User: The target is a bacterial Rieske domain-containing protein.

Target sequence: MPNAAFMFVKLASQSELPAEGEAKEFALGDKVICVANVNGVISAIDNVCLHRGGPLGQGTIEGDKLVCPWHGWQWDPKTGQAAHNPAAKLAIYPLKIENGEVMIEV

Starting antibody Fv, numbered sequentially along each chain: VH: QVQLVQSGAEVKKPGASVKVSCKASGYTFTSYAMHWVRQAPGQGLEWMGRIKPRSGNTKYAPRLQDRVTMTRDTSTSTVYMELSSLRSEDTAVYYCARSKYSSLLYWGQGTTVTVSS VL: DVVMTQSPLSLPVTLGQPASISCKSSQSLGPDDGFAVLNWFQQRPGQSPRRLIYWVSILDSGVPDRFSGSGSGTDFTLKISRVEAEDVGVYYCMQFWENMFTFGQGTRLEIK

In silico complex, binder last:
Amino acid sequence: MPNAAFMFVKLASQSELPAEGEAKEFALGDKVICVANVNGVISAIDNVCLHRGGPLGQGTIEGDKLVCPWHGWQWDPKTGQAAHNPAAKLAIYPLKIENGEVMIEV
Amino acid sequence: QVQLVQSGAEVKKPGASVKVSCKASGYTFTSYAMHWVRQAPGQGLEWMGRIKPRSGNTKYAPRLQDRVTMTRDTSTSTVYMELSSLRSEDTAVYYCARSKYSSLLYWGQGTTVTVSS
Amino acid sequence: DVVMTQSPLSLPVTLGQPASISCKSSQSLGPDDGFAVLNWFQQRPGQSPRRLIYWVSILDSGVPDRFSGSGSGTDFTLKISRVEAEDVGVYYCMQFWENMFTFGQGTRLEIK
Repeated sequence: MPNAAFMFVKLASQSELPAEGEAKEFALGDKVICVANVNGVISAIDNVCLHRGGPLGQGTIEGDKLVCPWHGWQWDPKTGQAAHNPAAKLAIYPLKIENGEVMIEV
Repeated sequence: QVQLVQSGAEVKKPGASVKVSCKASGYTFTSYAMHWVRQAPGQGLEWMGRIKPRSGNTKYAPRLQDRVTMTRDTSTSTVYMELSSLRSEDTAVYYCARSKYSSLLYWGQGTTVTVSS
Repeated sequence: DVVMTQSPLSLPVTLGQPASISCKSSQSLGPDDGFAVLNWFQQRPGQSPRRLIYWVSILDSGVPDRFSGSGSGTDFTLKISRVEAEDVGVYYCMQFWENMFTFGQGTRLEIK
């Protein structure tokens, strides 16, 4: 049986990706994935802010950080680390674009 | 060094509109939201809203959302705040401010708007 | 909406003495570990506001170490260990919630 933890799955079409300086939420089964576009670099992370569960894909990009819309925790979308506490980390998902489709490894 | 330079003082009649500008320099203009805050004479600070310069997307304070419009010109690194249907209670100093750390670190010098009948 | 309530609103202080300003929010701004996106600003007469402190307790560059911030949850405090003449002005707390900022009413610090 294939190990689903090492398989790429379709998240969205490329045309649905957030514009530069934006973030978006994407559903994947029971998960919600936050995709952020920082200076043309697309990153995929868990959408649930570790503070109180704020929806990160509804947040604001400020410089190179993603700001949770609830209480303003700042996250590095490339590493999943919180700016104020690097030990606080979100899951990150490898991402690639194939044939106009955005694929992530879960 | 970040600088925010605002347009000059304005005197307006009730019912008119005012448009205040804020020219930014010293950073990547499109990477940070620009906020507007006002202060009536002898009163505290009131957040009015913000604009994301790359997309033009805005978020306004609910009390003002039917009268305020924020725009930008990325070619001149300038944001604008327009307040319509002016009332005497809109007499205030208007500040632009750029965010840092989910806060407002850099402030313009302020623009006095006087609404007099 | 979150309401920020400062006390006192007027704070006369003898030069060289400590000052303390309270800021209370209508809902918790942070978890049990004391972190919050809570800011303090100083506005000297005739000037734009100046940020002193962000993230409850982190002093901005160039802010004298006689200023300190503390607190968690709903209760936050700005302290000045020894008030100097240049500290005259109005002090504001500010919080972030739902992509919006809200200021406290301000505390006017005066030398008596």

Model: All structures and binding effects here are predictions from modelled interfaces, not measurements.

User: The first candidate combines VH Ser102→Arg and VL Phe96→Tyr. The serine hydrogen-bonds to target Gln74 and the Gly72 backbone, while the phenylalanine rests against target Val67, Pro69, His71 and Gly72. Is binding lower or higher afterward?

Model: Far lower, by prediction. No reliable pose emerges, so the new contacts are unknown. Both mutations add bulk near target Gly72, which suggests crowding, but neither can be blamed alone.

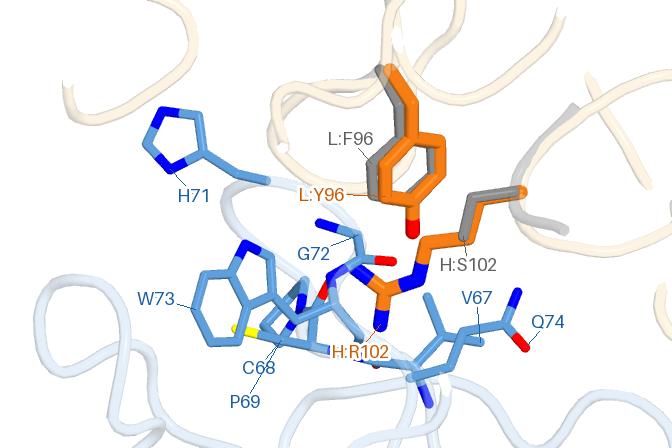
VH Ser102→Arg and VL Phe96→Tyr are overlaid on the earlier pose near target Val67, Gly72 and Gln74, with old side chains gray, new ones orange and target residues blue. The close-ups each come from a single predicted structure, whose polar contacts are dashed; only those that persist from model to model count as bonds in the text.

User: Take VH Arg54→Tyr with VL Phe35→Trp. The arginine forms a salt bridge with target Glu20, and the phenylalanine lies against target Trp73 and His84. Does this candidate hold on more tightly?

Model: Seemingly not; its predicted grip loosens, and the starting design remains the reference. The pose is uncertain. Tyrosine cannot form a salt bridge and tryptophan needs more room, so either could contribute.

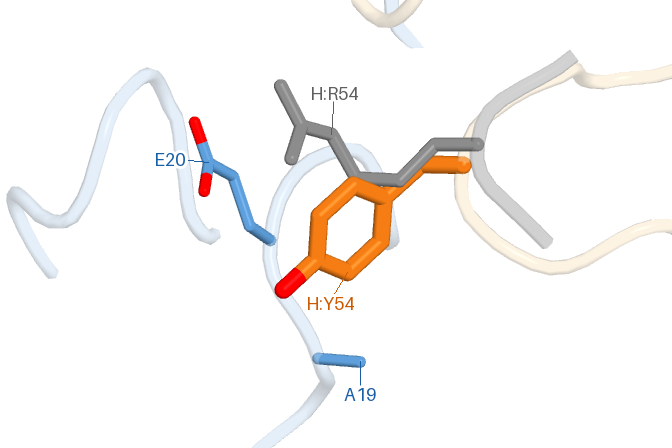
VH Arg54→Tyr is shown beside target Ala19 and Glu20.

User: What about VL Leu29→Val with VL Glu98→Leu? Leu29 only grazes target His51 and His71, while Glu98 makes backbone-to-backbone hydrogen bonds with target Pro69 and Trp70. Does the pair strengthen binding?

Model: Yes, it strengthens predicted binding, and this becomes the reference. Leu98 keeps the backbone bonds and adds packing against target Trp70, while Val29 remains marginal. Elsewhere, VL Val37 gains contact with target Trp73, and VH Lys100 loses its backbone bond to target Glu62. A nonpolar side chain beside the tryptophan ring plausibly helps, though the two mutations are not separated.

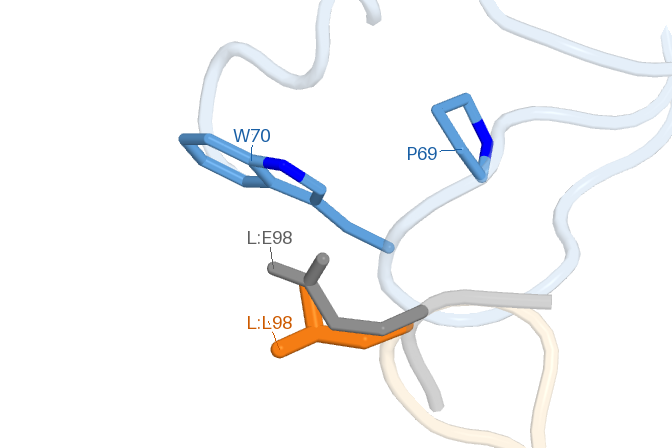
VL Glu98→Leu is shown with target Pro69 and Trp70.

User: Consider VH Tyr32→Phe, VH Ser99→Asn and VL Phe35→Tyr. On the target, Tyr32 contacts Glu62 and Gly63, Ser99 hydrogen-bonds to Glu62, and Phe35 meets Trp73 and His84. Claim: this candidate and the reference bind about equally. True or false?

Model: False; the candidate is predicted to bind far worse. It has no dependable pose to explain why. Disturbed hydrogen bonding around target Glu62 is one possibility, and the added hydroxyl near target Trp73 is another.

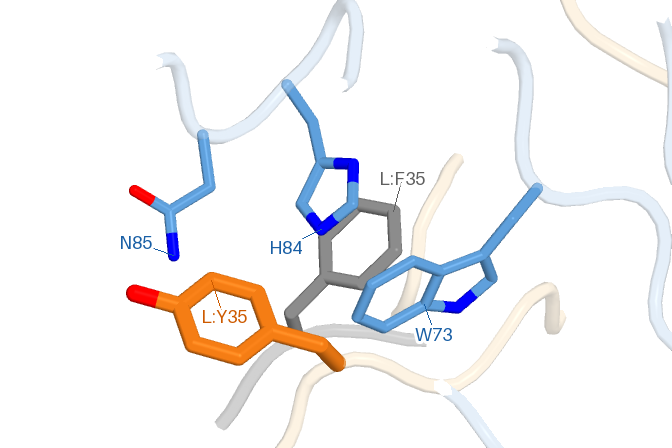
VL Phe35→Tyr is shown near target Trp73, His84 and Asn85.

User: VL Phe96→Ile replaces a ring that touches target Pro69, Trp70, His71 and Gly72 in the reference. Is it an upgrade?

Model: No, a predicted downgrade. Isoleucine reaches only target His71 and Gly72, and VH Arg54 loses its bond to the target Glu20 backbone. The smaller, branched side chain probably cannot cover this loop as a flat ring does.

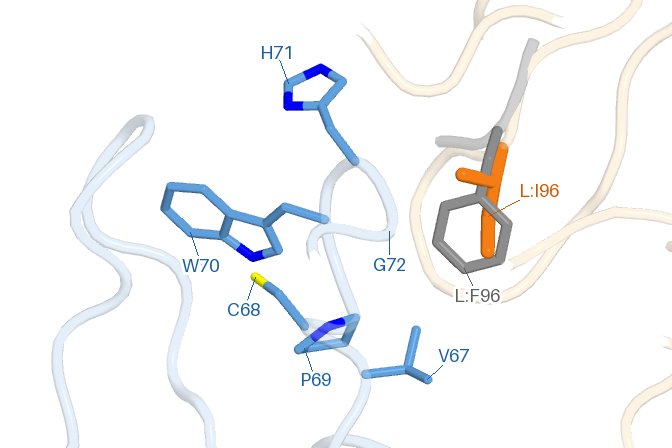
VL Phe96→Ile is shown against target residues Val67 through Gly72.

User: VL Ser28→Gly removes a side chain that hydrogen-bonds to target Arg52. Does it cost us any binding?

Model: No cost; computed binding holds, and the reference is unchanged. The glycine backbone bonds to target His71 instead, which may offset the lost interaction.

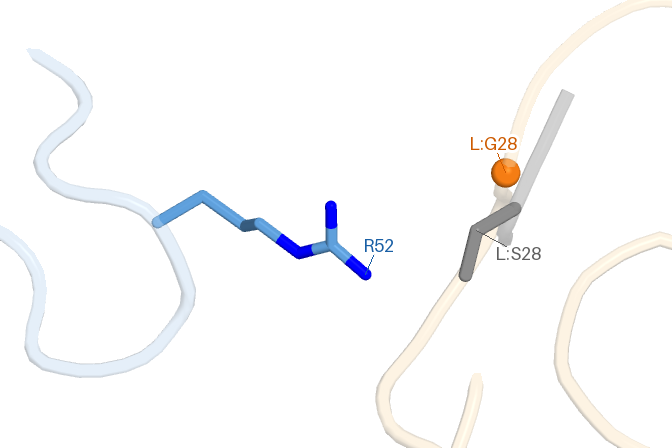
VL Ser28→Gly is shown next to target Arg52.

User: VH Ser102→Asn alters a serine that nestles against target Gly72 and bonds to its backbone. Is binding lower or higher?

Model: Lower, in the prediction. Asparagine touches target Val67 and makes a backbone bond to target Glu62, but the Gly72 contacts disappear, and VL Val37 loses contact with target Trp73. This spot seems to suit a short side chain with a hydroxyl.

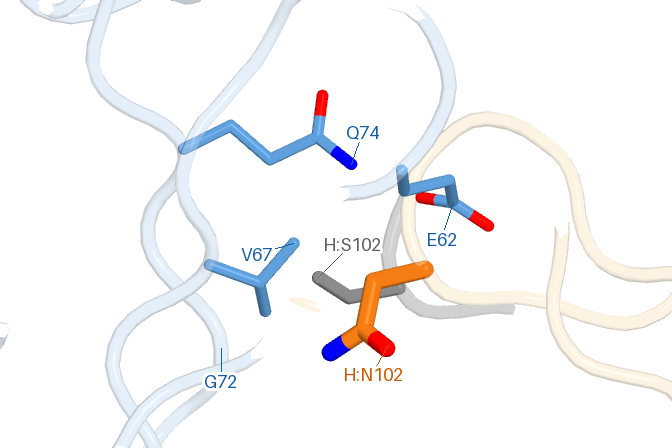
VH Ser102→Asn is shown among target Glu62, Val67, Gly72 and Gln74.

User: Now pair VH Ser31→Ala with VH Ser102→Lys. Ser31 bonds backbone to backbone with target Gly63, and Ser102 sits against target Gly72. Does this candidate hold on more tightly?

Model: Seemingly not; its modelled grip loosens sharply, and its placement is unclear. Alanine could in principle keep a backbone bond, so the long, charged lysine is the likelier cause, although it is not tested alone.

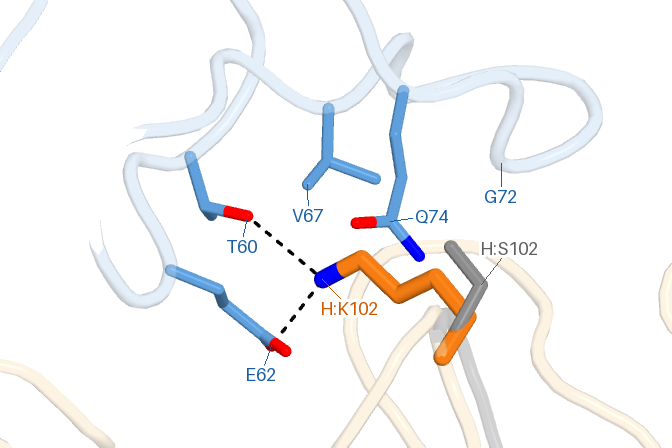
VH Ser102→Lys is shown with target Thr60, Glu62, Val67, Gly72 and Gln74.

User: Another candidate carries VH Arg54→Lys, VH Ser99→Lys and VL Val37→Gln. Arg54 bonds to the target Glu20 backbone, Ser99 bonds to target Glu62, and Val37 touches target His71, Gly72 and Trp73. Does this strengthen the hold?

Model: No, predicted binding gets much weaker, with no trustworthy pose. Lysine near a glutamate may look attractive, but long side chains might not fit where serine and valine sit. The individual effects remain unresolved.

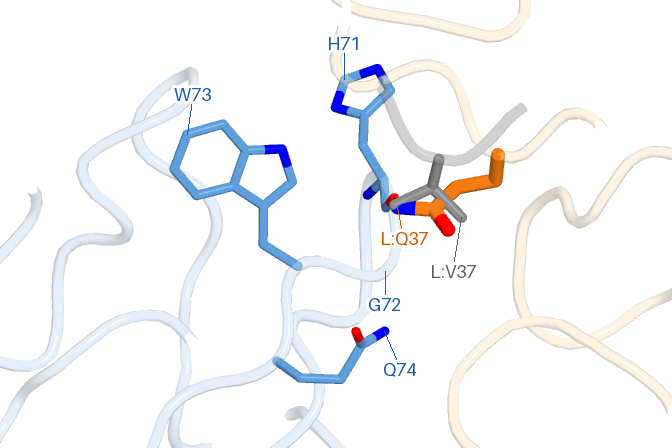
VL Val37→Gln is shown beside target His71, Gly72, Trp73 and Gln74.

User: VH Tyr101→Asp replaces a ring that only brushes target Glu62 and Gln74. Claim: this candidate and the reference bind about equally. True or false?

Model: False; it is predicted to bind far better and becomes the reference. The backbone of Asp101 hydrogen-bonds to target Glu62, VH Lys100 regains its own backbone bond there, and VH Ser99 now presses against the same glutamate. Since aspartate and glutamate share a charge, the benefit is probably indirect: exchanging the bulky ring may let CDR-H3 settle with its backbone facing Glu62.

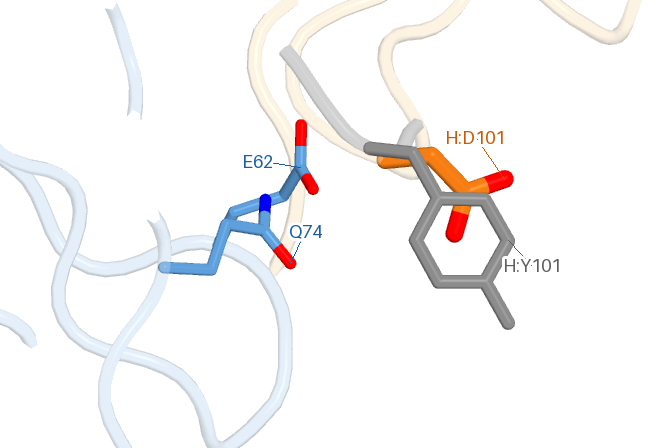
VH Tyr101→Asp is shown near target Glu62 and Gln74.

User: VH Tyr32→Lys with VL Phe35→Leu removes two rings, the first against target Glu62 and Gly63, the second against target Trp73 and His84. Is that an upgrade?

Model: No, a large predicted downgrade. The pose is too uncertain to assign new contacts. Losing two broad packing surfaces is a reasonable explanation, but their shares are unknown.

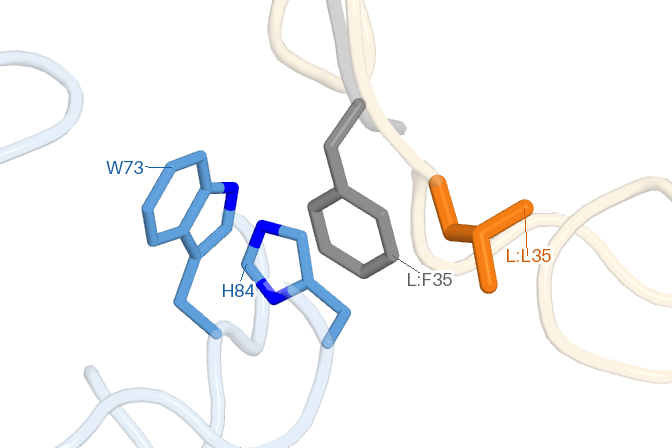
VL Phe35→Leu is shown with target Trp73 and His84.

User: Take VH Ser31→Leu, VH Ser102→Asn and VL Phe96→Pro. Ser31 bonds to target Gly63, Ser102 now bonds to target Glu62, Gly72 and Gln74, and Phe96 covers target Pro69 through Gly72. Do these cost us anything?

Model: Yes, a great deal of predicted binding is lost, and no convincing pose remains. Asn102 is unfavorable alone in an earlier reference, and proline both removes the aromatic surface and may distort CDR-L3.

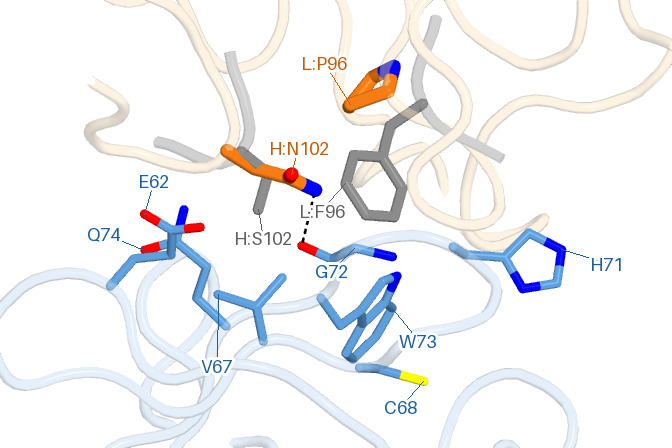
VH Ser102→Asn and VL Phe96→Pro are shown around target Glu62, Val67, His71, Gly72 and Gln74.

User: VL Phe35→Tyr by itself adds a hydroxyl to the ring touching target Trp73 and His84. Is binding lower or higher?

Model: Lower, as modelled. Tyrosine keeps target His84 but loses Trp73, although VL Val37 picks up target His71. The hydroxyl may shift the ring away from its tryptophan partner.

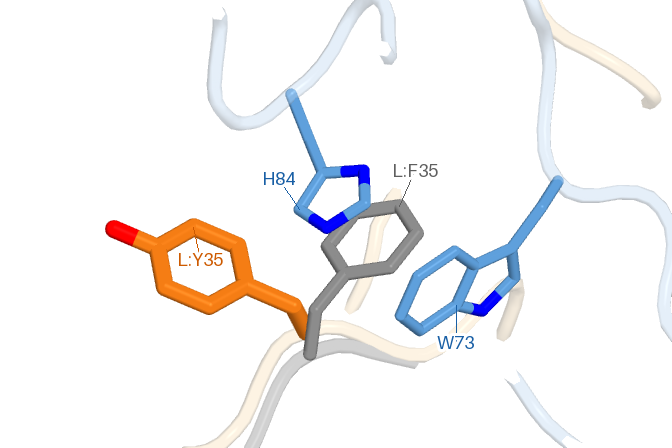
VL Phe35→Tyr is shown beside target Trp73 and His84.

User: VH Arg54→Ile replaces an arginine that lies along target Glu20, bonds to its backbone and forms a salt bridge with it. Does this candidate hold on more tightly?

Model: Seemingly not; its predicted grip stays similar, so the reference keeps arginine. Isoleucine retains only the packing against Glu20. The polar links apparently add little, perhaps because water competes for them.

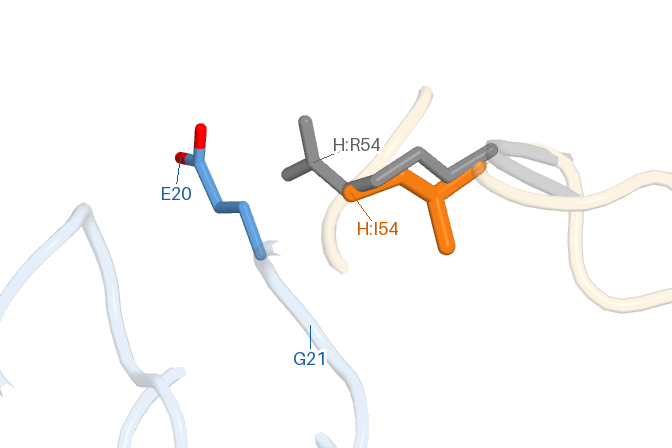
VH Arg54→Ile is shown near target Glu20 and Gly21.

User: Suppose VL Phe35→Tyr comes with VL Met100→Leu. Phe35 contacts target Trp73 and His84, whereas Met100 has no consistent target partner. Does this strengthen binding?

Model: No, computed binding gets weaker. Tyr35 again keeps only target His84, VL Val37 gains target His71, and Leu100 finds no stable contact. This resembles the tyrosine mutation alone, suggesting that leucine offers no rescue.

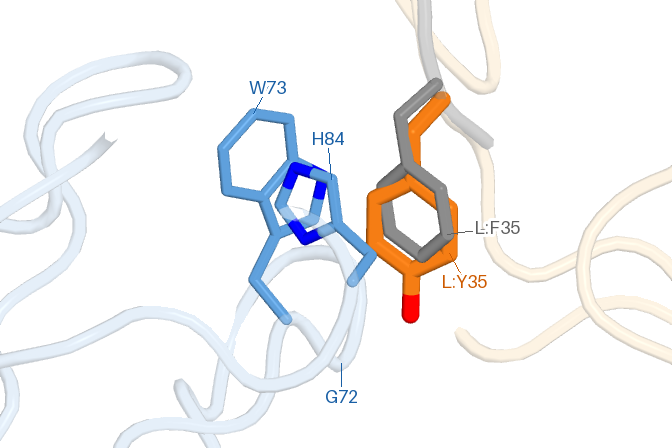
VL Phe35→Tyr is shown with target Gly72, Trp73 and His84.

User: Consider VH Lys52→Leu, VH Ser55→Asn and VL Asn99→Ser. Lys52 forms a salt bridge with target Glu22 and touches target Thr60, Ser55 hardly reaches Glu22, and Asn99 rests on target Pro69 with a backbone bond. Claim: this candidate and the reference bind about equally. True or false?

Model: False; it is expected to bind better and becomes the reference. Leu52 keeps the Thr60 contact without the salt bridge, Asn55 hydrogen-bonds to Glu22, and Ser99 retains just the backbone bond to Pro69. Asparagine's longer reach may compensate for the lost charge pair, but no single mutation can take the credit.

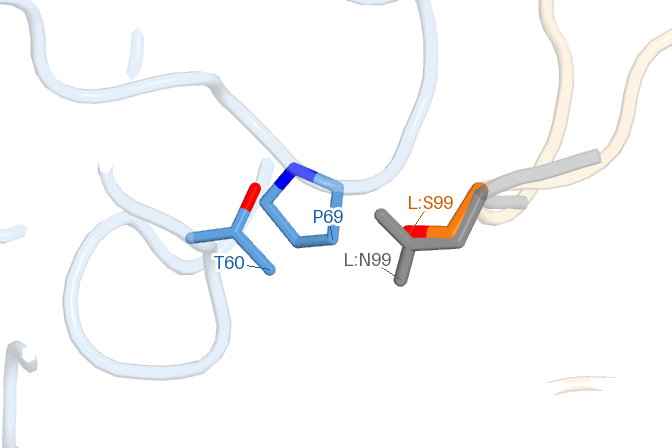
VL Asn99→Ser is shown with target Thr60 and Pro69.

User: VH Ser31→Asn with VL Phe96→Tyr changes the serine bonded to target Gly63 and the ring spanning target Val67 and Pro69 through Gly72. Is it an upgrade?

Model: No, a steep predicted downgrade. Asn31 preserves the backbone bond, but Tyr96 loses target Pro69 while keeping the other contacts, and VL Pro31 loses target His51. The extra hydroxyl may displace the VL loops, though an effect of Asn31 cannot be excluded.

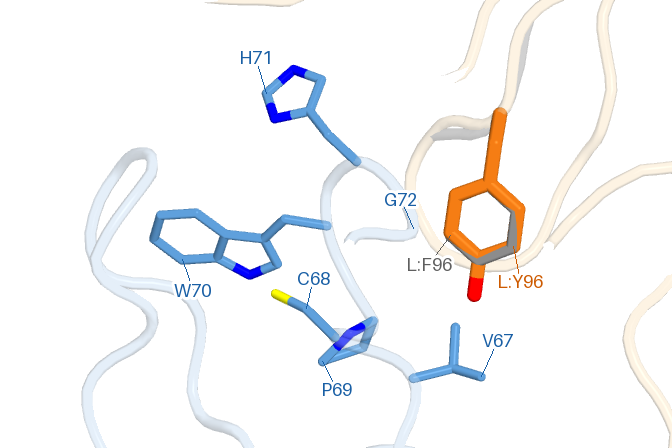
VL Phe96→Tyr is shown against target residues Val67 through Gly72.

User: Which design comes out best overall?

Model: The one carrying VH Lys52→Leu, Ser55→Asn and Tyr101→Asp, plus VL Leu29→Val, Glu98→Leu and Asn99→Ser. It is predicted to bind far better than the start, with a confidently modelled interface.

Its sequence: VH: QVQLVQSGAEVKKPGASVKVSCKASGYTFTSYAMHWVRQAPGQGLEWMGRILPRNGNTKYAPRLQDRVTMTRDTSTSTVYMELSSLRSEDTAVYYCARSKDSSLLYWGQGTTVTVSS VL: DVVMTQSPLSLPVTLGQPASISCKSSQSVGPDDGFAVLNWFQQRPGQSPRRLIYWVSILDSGVPDRFSGSGSGTDFTLKISRVEAEDVGVYYCMQFWLSMFTFGQGTRLEIK

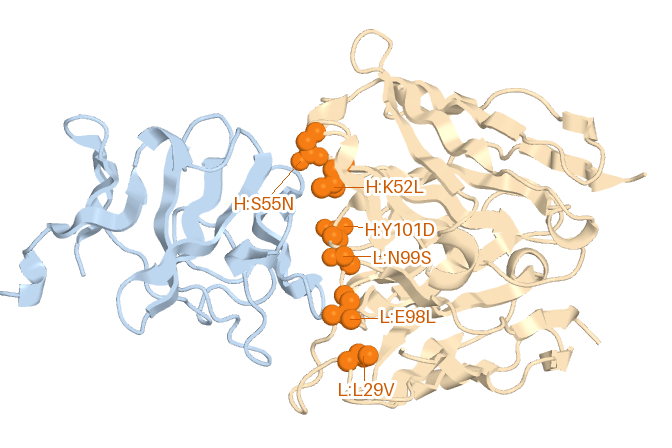
The whole complex is shown with the target pale blue, the binder pale orange and side chains that differ from the start as orange spheres.

User: What does this target want from a binder?

Model: The predictions favor aromatic and nonpolar VL contacts over target Pro69 through Trp73 and His84. Phenylalanine fares best among the residues tried at VL 35 and 96, supported by the unvaried VL Trp55 and Trp97. Leucine at VL 98 appears to suit target Trp70, while the backbone at VL 98 and 99 supplies hydrogen bonds.

In VH, they favor short polar residues, Ser99, Asp101 and Ser102, in a loop whose backbone engages target Glu62, with Tyr32 alongside. VH Leu52 and Asn55 do well as part of a combination, while VH 54 tolerates isoleucine and VL 28 tolerates glycine.

They argue against enlarging VH Ser102 and against adding a hydroxyl to, or removing, either of those VL phenylalanine rings. Longer side chains at VH 99 and VL 37 also look risky, though that evidence comes only from combined mutations.